# Antibody Fv mutants against a Microbacteriaceae DNA mismatch repair protein

Target, a DNA mismatch repair protein from Microbacteriaceae (possibly one domain of it): MSRAGLALVRVHDDLWRVTRTDGEVLGYVERFEVVGGLRYRAKRYIARQGRFVAMGDFWGFESAVDCF

Starting Fv, numbered sequentially along each chain: VH: EVQLVESGGGLVQPGGSLRLSCAASGFTLGNYFIHWVRQAPGKGLEWVASIYSSYDITYYADSVKGRFTISADTSKNTAYLQMNSLRAEDTAVYYCARPSDDEPNNVFAYWGQGTLVTVSS VL: DIQMTQSPSSLSASVGDRVTITCRASQSISNYLAWYQQKPGKAPKLLIYSASTLQSGVPSRFSGSRSGTDFTLTISSLQPEDFATYYCQQFNSAPFTFGQGTKVEIK

This is the structural model for those sequences.
Amino acid sequence: MSRAGLALVRVHDDLWRVTRTDGEVLGYVERFEVVGGLRYRAKRYIARQGRFVAMGDFWGFESAVDCF
Amino acid sequence: EVQLVESGGGLVQPGGSLRLSCAASGFTLGNYFIHWVRQAPGKGLEWVASIYSSYDITYYADSVKGRFTISADTSKNTAYLQMNSLRAEDTAVYYCARPSDDEPNNVFAYWGQGTLVTVSS
Amino acid sequence: DIQMTQSPSSLSASVGDRVTITCRASQSISNYLAWYQQKPGKAPKLLIYSASTLQSGVPSRFSGSRSGTDFTLTISSLQPEDFATYYCQQFNSAPFTFGQGTKVEIK
């Protein structure tokens, strides 16, 4: 799955890796259950640091991907 | 209670292989970075490798790249360090470690007791 | 790679003394520095992370500070149980490097 300048790799059922088309990892989108349905969490990943930075929680998958 | 227990150390000849285990209890291993840190006798600490298995992320020190493989088996709540092409300079006590919940990145808050690897002919 | 240079390599001090150990990073690491204590035959114990944040359960006589790329661990009043080797560690970027250690001996 890709969209303009990005590629999405399904790591497992509830986790996607977001990369640039050159392969650089930008972050992850994680799906989880809450009261009211499924939400998506966007996390930027700073590979040099091994560190995650929360970008927000969203009802829509595309909204989470738009953080990148 | 968070616990980490290393095993699998021993005496091996140069060029040999060993597999170390880090058995975790009191937490779900896949939800944290798990690290291997080694200490040669009488020397300081050296980070070796890290895994965050639920994210399929691994890191290696240059001194071990291509020879060591870090992995995890979430059904056994255990991380592994497969060590191939062992050299005398790999002789060390090997610790596994995990970050705290307060700083979940690459800070070593919980440590196992260590397992000794001796590479000698 | 980011080199971490500790000083001194060793020191001797009396119970009650104020002890200061320094660690210099070869490049900027922001506040991504931790301090560990290690006693003979034991695994290291985390004392301080993020340069100045005290780990839970660590006595308040331990403190950490940062000035640029220079970091300091201070023991305000040395106790007999503080006899150990101390390491700094940067976690700004892989490889996550340690200082060479500072051995603190009690007179």

All structures and effects on binding described here come from computation, not experiment.

## 1. Heavy 105

The likely effect of threonine in place of heavy Asn105, in CDR-H3, is that predicted binding gets stronger. Both side chains rest against target Arg51, so the visible changes lie nearby. Heavy Glu103 gains a salt bridge to that arginine, which may outweigh the hydrogen bonds lost from light Tyr32 to it and from heavy Asn106 to the target Gly50 backbone. This mutant becomes the parent sequence.

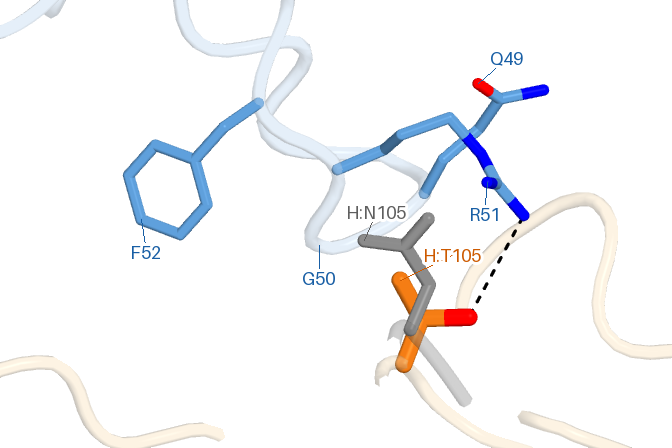
Threonine in place of heavy Asn105 near target Gln49, Gly50, Arg51 and Phe52, with the old side chain gray, the new one orange and target residues blue. In every panel, a dashed line is a polar contact in that particular model; the description keeps to bonds found in a majority of the models.

## 2. Heavy 55 and 57

Asparagine in place of heavy Tyr55, with leucine in place of heavy Ile57, is predicted to impair binding severely. In the parent sequence, this CDR-H2 tyrosine lies against target Leu15, Tyr28 and Phe52 and hydrogen-bonds to Lys43 and, through backbone, Arg17. Heavy Ile57 covers target Tyr28 and Tyr45. The mutant cannot be placed reliably, so losing the ring is only a plausible cause. Neither mutation is kept.

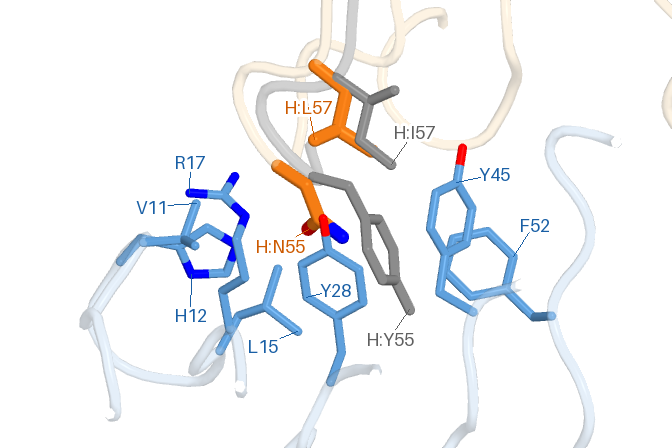
Heavy Asn55 and Leu57, overlaid on the parent pose near target Leu15, Arg17, Tyr28, Tyr45 and Phe52.

## 3. Heavy 55 and 105

What tryptophan in place of heavy Tyr55 and glutamine in place of heavy Thr105 do to predicted binding is weaken it greatly. No dependable complex emerges. Tryptophan is bulkier than tyrosine and lacks its hydroxyl, so it may fit poorly, although the change beside target Arg51 could also contribute. The parent sequence stands.

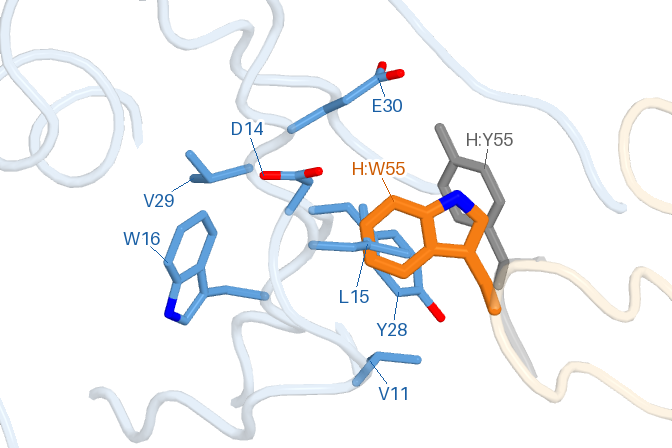
Heavy Trp55, overlaid on the parent pose near target Leu15, Trp16, Tyr28 and Glu30.

## 4. Heavy 59 and light 93

With valine in place of heavy Tyr59 and aspartate in place of light Ser93, modelled engagement of the target intensifies. Valine gives up the tyrosine's hydrogen bonds to target Tyr45 and the Ala47 backbone. In CDR-L3, aspartate stays against target Arg48 and adds a salt bridge, a natural match of charges.

Heavy Asp56 also pairs with target Arg17, and light Phe91 and Asn92 make backbone hydrogen bonds to target Arg51. The heavy Glu103 salt bridge and the bond from light Asn92 to target Gln49 disappear. Both mutations carry forward, their contributions unresolved.

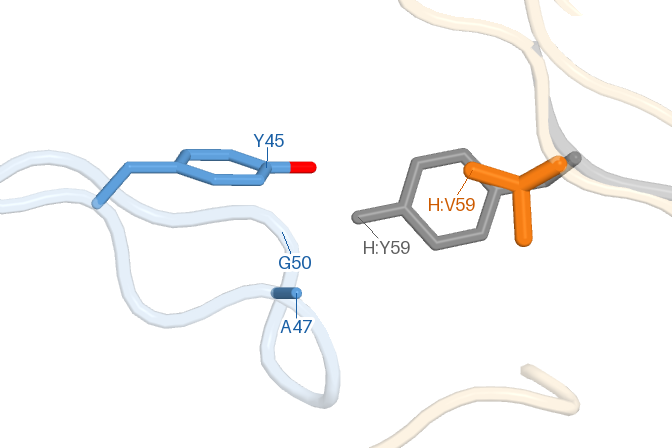
Valine in place of heavy Tyr59 near target Tyr45, Ala47 and Gly50.

## 5. Heavy 54 and light 94

The likely effect of tyrosine in place of heavy Ser54 and leucine in place of light Ala94 is that predicted binding gets much stronger. Serine offers only a backbone hydrogen bond to target His12. Tyrosine retains it, lies across target His12, Leu15 and Glu30, and hydrogen-bonds to that glutamate. Leucine preserves the backbone-to-backbone bond with target Arg48. The added contacts point toward the tyrosine, but it is not tested alone. Both enter the parent sequence.

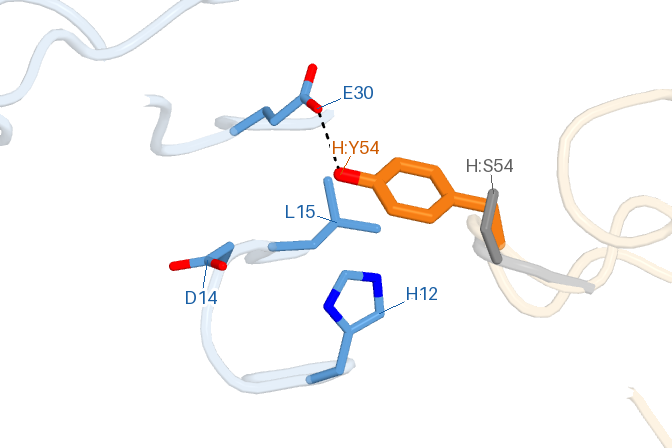
Tyrosine in place of heavy Ser54 near target His12, Asp14, Leu15 and Glu30.

## 6. Heavy 55

Serine in place of heavy Tyr55 is expected to impair binding sharply. The mutant has no trustworthy pose, and here a single mutation is responsible. Serine retains a hydroxyl but presumably can neither fill the space among target Leu15, Tyr28 and Phe52 nor reach Lys43. Tyrosine stays.

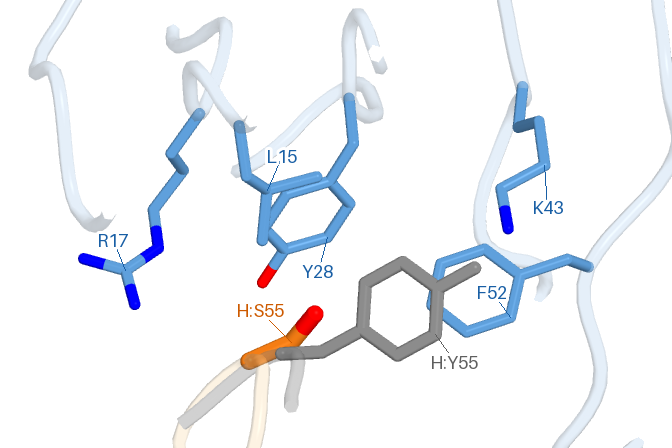
Serine in place of heavy Tyr55 near target Leu15, Arg17, Tyr28, Lys43 and Phe52.

## 7. Heavy 54 and 55, light 91

What tryptophan in place of heavy Tyr54, histidine in place of heavy Tyr55 and tryptophan in place of light Phe91 do to computed binding is weaken it markedly. Heavy Trp54 still covers target His12 and Leu15 but loses Glu30. Histidine preserves the contacts of heavy Tyr55 and adds some with target Tyr28 and Lys43. Light Trp91 retains the backbone bond to target Arg51, while light Asn92 loses a hydrogen bond there. The polar losses may matter, but the cause is not isolated. All three mutations are dropped.

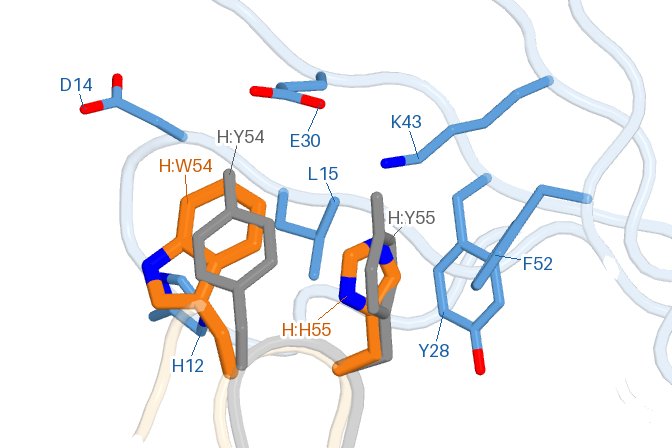
Heavy Trp54 and His55 near target His12, Leu15, Tyr28, Glu30, Lys43 and Phe52.

## 8. Light 32

With asparagine in place of light Tyr32, in CDR-L1, predicted engagement persists essentially unchanged. A hydrogen bond to target Arg51 replaces the ring's packing against it, while light Asn92 loses its bonds to the same arginine. The exchange appears roughly even, suggesting that a ring is not essential here. The parent sequence keeps tyrosine.

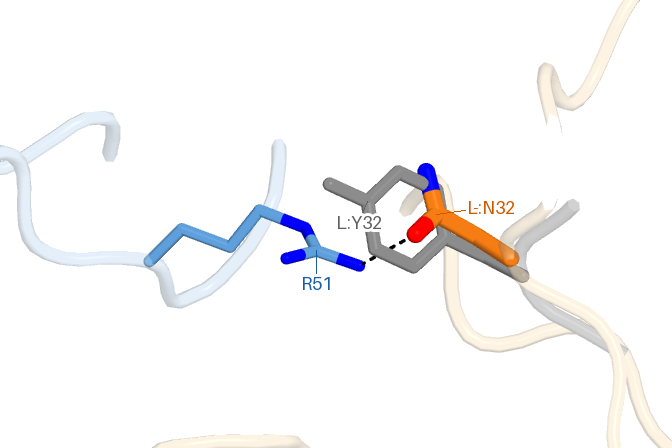
Asparagine in place of light Tyr32 beside target Arg51.

## 9. Heavy 54 and 59

The likely effect of isoleucine in place of heavy Tyr54 and tyrosine in place of heavy Val59 is that modelled binding gets far weaker. Isoleucine only grazes target His12 and Leu15, and the hydrogen bonds to His12 and Glu30 vanish. The restored heavy Tyr59 recovers its bonds to target Tyr45 and Ala47, yet the pair still falls short, which suggests that tyrosine is worth more at heavy 54. Neither is adopted.

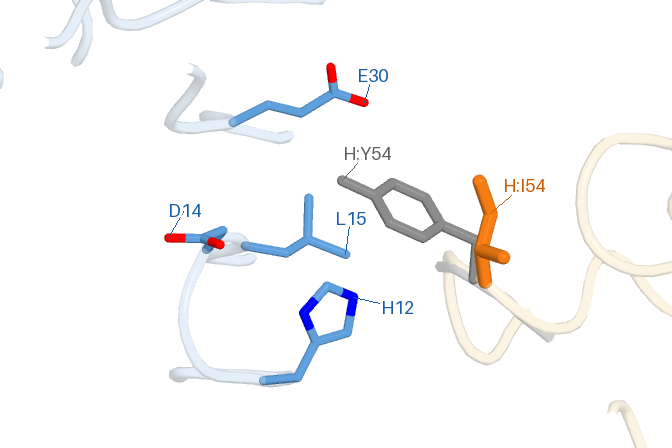
Isoleucine in place of heavy Tyr54 near target His12, Asp14, Leu15 and Glu30.

## 10. Heavy 33 and 105, light 92

Serine in place of heavy Phe33, aspartate in place of heavy Thr105 and tyrosine in place of light Asn92 are together predicted to improve binding. In CDR-H1, the phenylalanine only brushes target Tyr45, Gly50 and Phe52, and serine makes no lasting contact. Heavy 105 shifts its faint contact from target Gly50 and Arg51 to Phe52. Light Tyr92 skims target Gln49, giving up the asparagine's bonds to Arg51.

Heavy Tyr55 trades packing on target Leu15 for Lys43 and gains a backbone bond to Tyr28, which heavy Ile57 leaves. These contacts do not clearly explain the gain. All three mutations join the parent sequence.

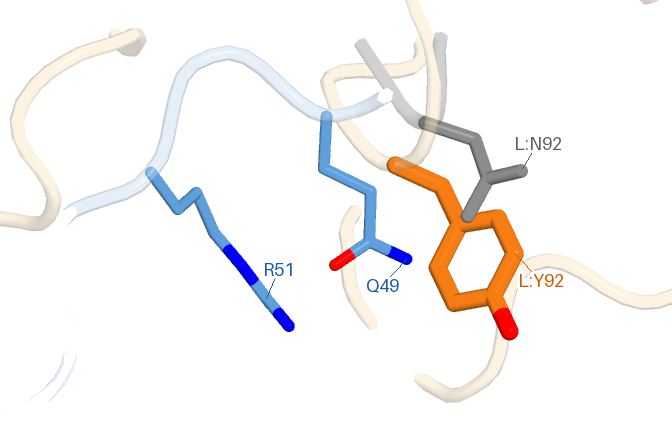
Tyrosine in place of light Asn92 near target Gln49 and Arg51.

## 11. Heavy 52, light 32 and 92

What phenylalanine in place of heavy Tyr52, leucine in place of light Tyr32 and arginine in place of light Tyr92 do to expected binding is weaken it. Lacking the hydroxyl, the heavy-chain ring still meets target Phe52 but loses its hydrogen bond to the Gly50 backbone. Leucine scarcely reaches target Arg51, which the tyrosine both bonds to and rests against. The new arginine brings positive charge near target Arg48, and light Leu94 stops packing there. Any of these could contribute, and none is retained.

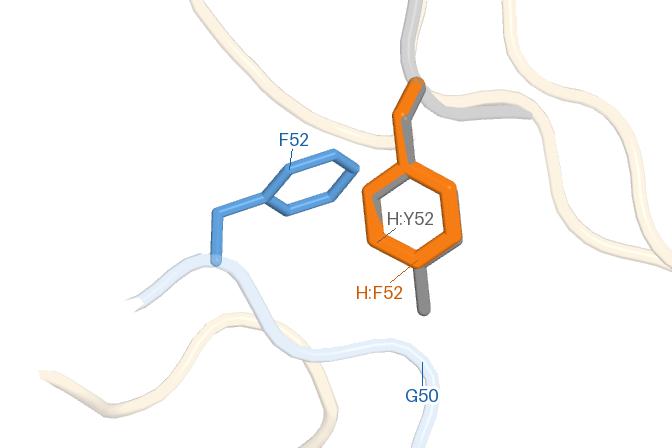
Phenylalanine in place of heavy Tyr52 near target Gly50 and Phe52.

## 12. Heavy 52

With proline in place of heavy Tyr52, computed engagement wanes steeply. Proline still touches target Phe52 but cannot donate a hydrogen bond to Gly50. Heavy Tyr54 also stops packing on target His12, and heavy Tyr55 loses its backbone bonds to target Arg17 and Tyr28, suggesting that proline distorts CDR-H2. New contacts elsewhere with target Tyr28 and Arg51 do not compensate, and the mutation is discarded.

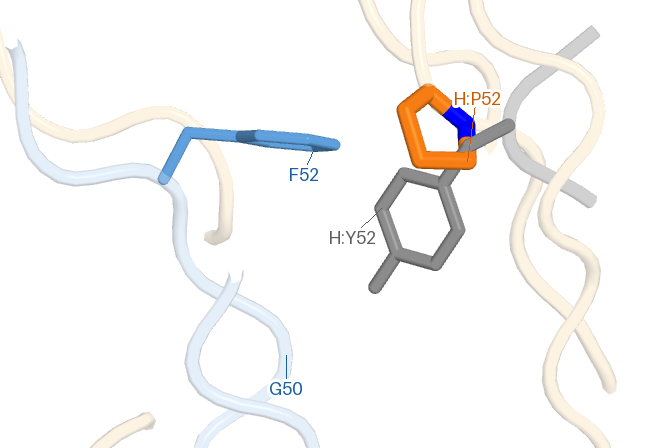
Proline in place of heavy Tyr52 near target Gly50 and Phe52.

## 13. Heavy 57 and light 32

The likely effect of tyrosine in place of heavy Ile57 and glutamate in place of light Tyr32 is that predicted binding gets much weaker. Locally both look reasonable: tyrosine retains contact with target Tyr45 and Phe52 and adds Val25, while glutamate forms a salt bridge with target Arg51. Packing is lost between heavy Tyr55 and target Lys43 and between light Leu94 and target Arg48, but the contacts hardly account for so large a drop. The parent sequence is unchanged.

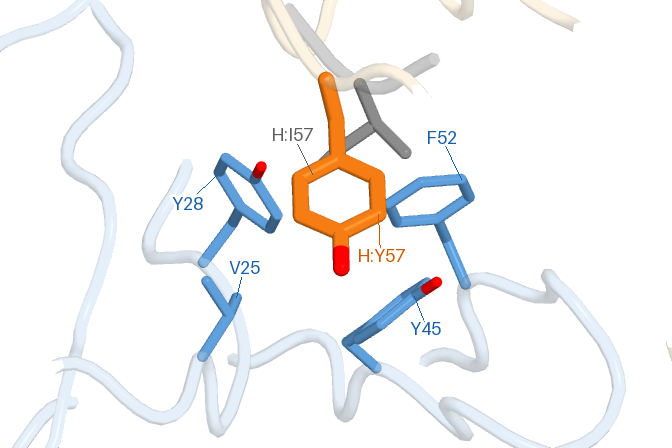
Tyrosine in place of heavy Ile57 near target Val25, Tyr28, Tyr45 and Phe52.

## 14. Heavy 56 and light 96

Arginine in place of heavy Asp56, with threonine in place of light Phe96, is predicted to make little difference to binding. The salt bridge to target Arg17 gives way to a backbone hydrogen bond, and the new arginine lies against target Val11 and bonds to its backbone. Threonine loses only a marginal contact with target Gln49. The salt bridge thus seems replaceable, though the mutations could offset each other. Neither carries forward.

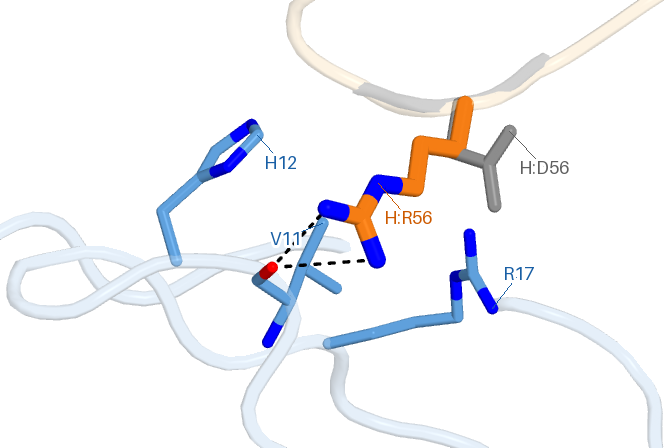
Arginine in place of heavy Asp56 near target Val11, His12 and Arg17.

## 15. Heavy 55

What lysine in place of heavy Tyr55 does to modelled binding is weaken it drastically. No reliable pose is found. A flexible, positive side chain is probably a poor substitute for a ring against target Tyr28 and Phe52, especially near Lys43 and Arg17. Tyrosine remains.

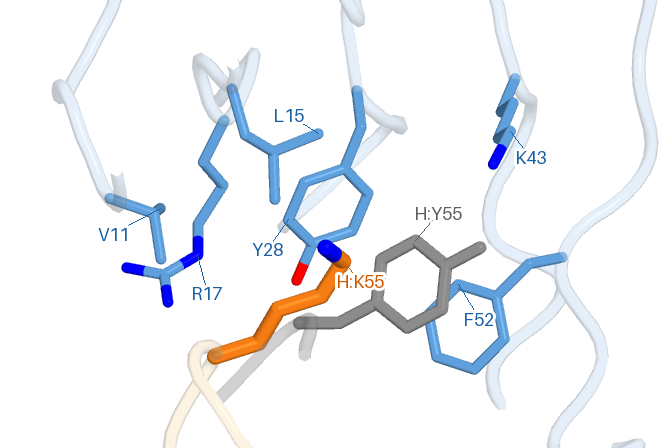
Heavy Lys55, overlaid on the parent pose near target Arg17, Tyr28, Lys43 and Phe52.

## 16. Heavy 55 and light 92

With tryptophan in place of heavy Tyr55 and glutamine in place of light Tyr92, predicted engagement wanes severely, and the pose is uncertain. Light Tyr92 has only a slight contact with target Gln49 to lose. Tryptophan, shared with mutant 3, is therefore the likelier cause. Both mutations are set aside.

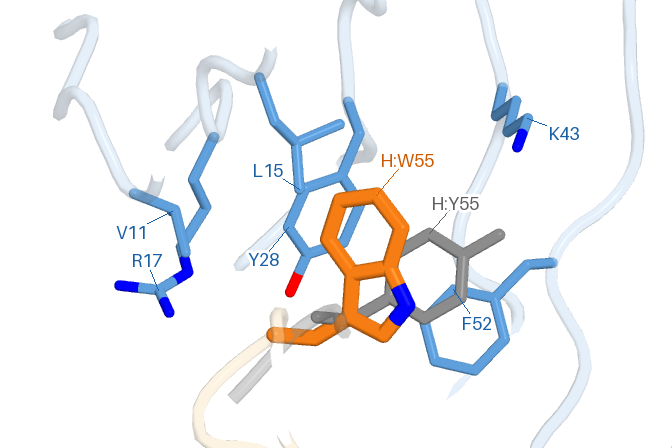
Heavy Trp55, overlaid on the parent pose near target Leu15, Arg17, Tyr28, Lys43 and Phe52.

## 17. Light 94 and 96

The likely effect of phenylalanine in place of light Leu94 and isoleucine in place of light Phe96 is that computed binding gets far weaker. Light Phe94 retains the backbone bond to target Arg48, but its packing moves from Arg48 and Gln49 to Gln49 and Gly50. Isoleucine makes no persistent contact.

Across the interface, heavy Tyr52 stops packing on target Phe52, heavy Tyr55 stops packing on target Lys43, and heavy Asn106 loses its bond to target Gly50. The larger side chain at light 94 may shift the whole Fv. Neither mutation is kept.

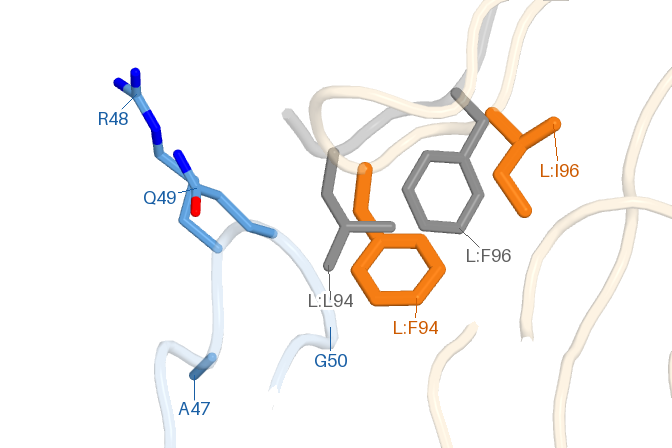
Light Phe94 and Ile96 near target Ala47, Arg48, Gln49 and Gly50.

## 18. Heavy 52 and 54

Arginine in place of heavy Tyr52, with glutamate in place of heavy Tyr54, is expected to impair binding greatly. Arginine reproduces the contacts with target Gly50 and Phe52. Glutamate retains the backbone bond to target His12 but loses the ring's packing and sets a negative charge beside target Glu30, where tyrosine makes a hydrogen bond. That mismatch is the more apparent explanation, though it is not isolated. The parent sequence is retained.

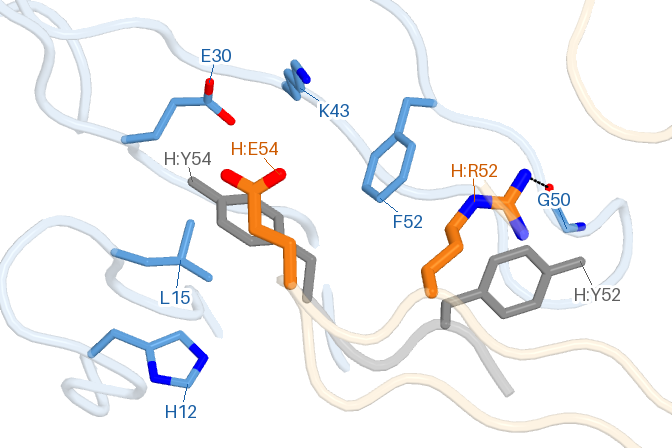
Heavy Arg52 and Glu54 near target His12, Leu15, Glu30, Gly50 and Phe52.

## Final design

Mutant 10 is the best overall, with a confidently modelled interface and much stronger predicted binding than the start. It carries heavy Ser33, Tyr54, Val59 and Asp105, and light Tyr92, Asp93 and Leu94.

Final sequence: VH: EVQLVESGGGLVQPGGSLRLSCAASGFTLGNYSIHWVRQAPGKGLEWVASIYSYYDITVYADSVKGRFTISADTSKNTAYLQMNSLRAEDTAVYYCARPSDDEPDNVFAYWGQGTLVTVSS VL: DIQMTQSPSSLSASVGDRVTITCRASQSISNYLAWYQQKPGKAPKLLIYSASTLQSGVPSRFSGSRSGTDFTLTISSLQPEDFATYYCQQFYDLPFTFGQGTKVEIK

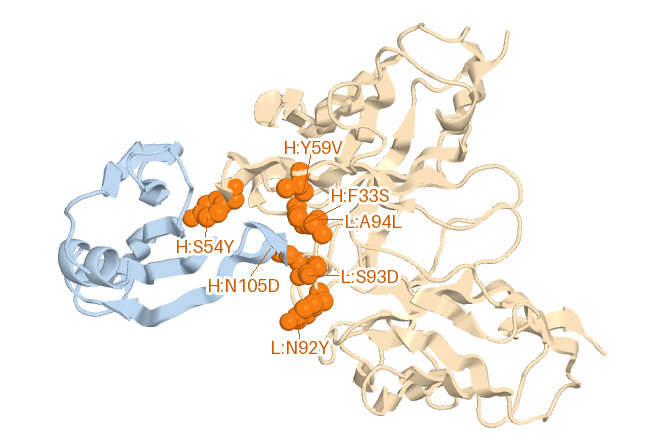
The final complex, with the target pale blue, the binder pale orange and side chains that differ from the start as orange spheres.

## What the target asks of a binder

The predictions favor a tyrosine-rich CDR-H2 against the target's strands. Heavy Tyr55 packs among target Tyr28, Lys43 and Phe52, and every mutant replacing it fares far worse. Heavy 54 suits a ring with a hydroxyl, covering target His12 and Leu15 while bonding to Glu30. Heavy Tyr52 links target Phe52 and the Gly50 backbone, and heavy Ile57 supplies compact nonpolar contact with target Tyr45 and Phe52.

On the light chain, the favored design pairs acidic Asp93 and aliphatic Leu94 with target Arg48. Light 32 accepts tyrosine or asparagine beside target Arg51, and heavy 56 appears able to exchange its salt bridge for other contacts.

The predictions argue most directly against serine or lysine at heavy 55 and proline at heavy 52. Combined mutants also caution against negative charge near target Glu30, positive charge near target Arg48, and larger aromatic side chains at heavy 54, 55 and 57 or light 94.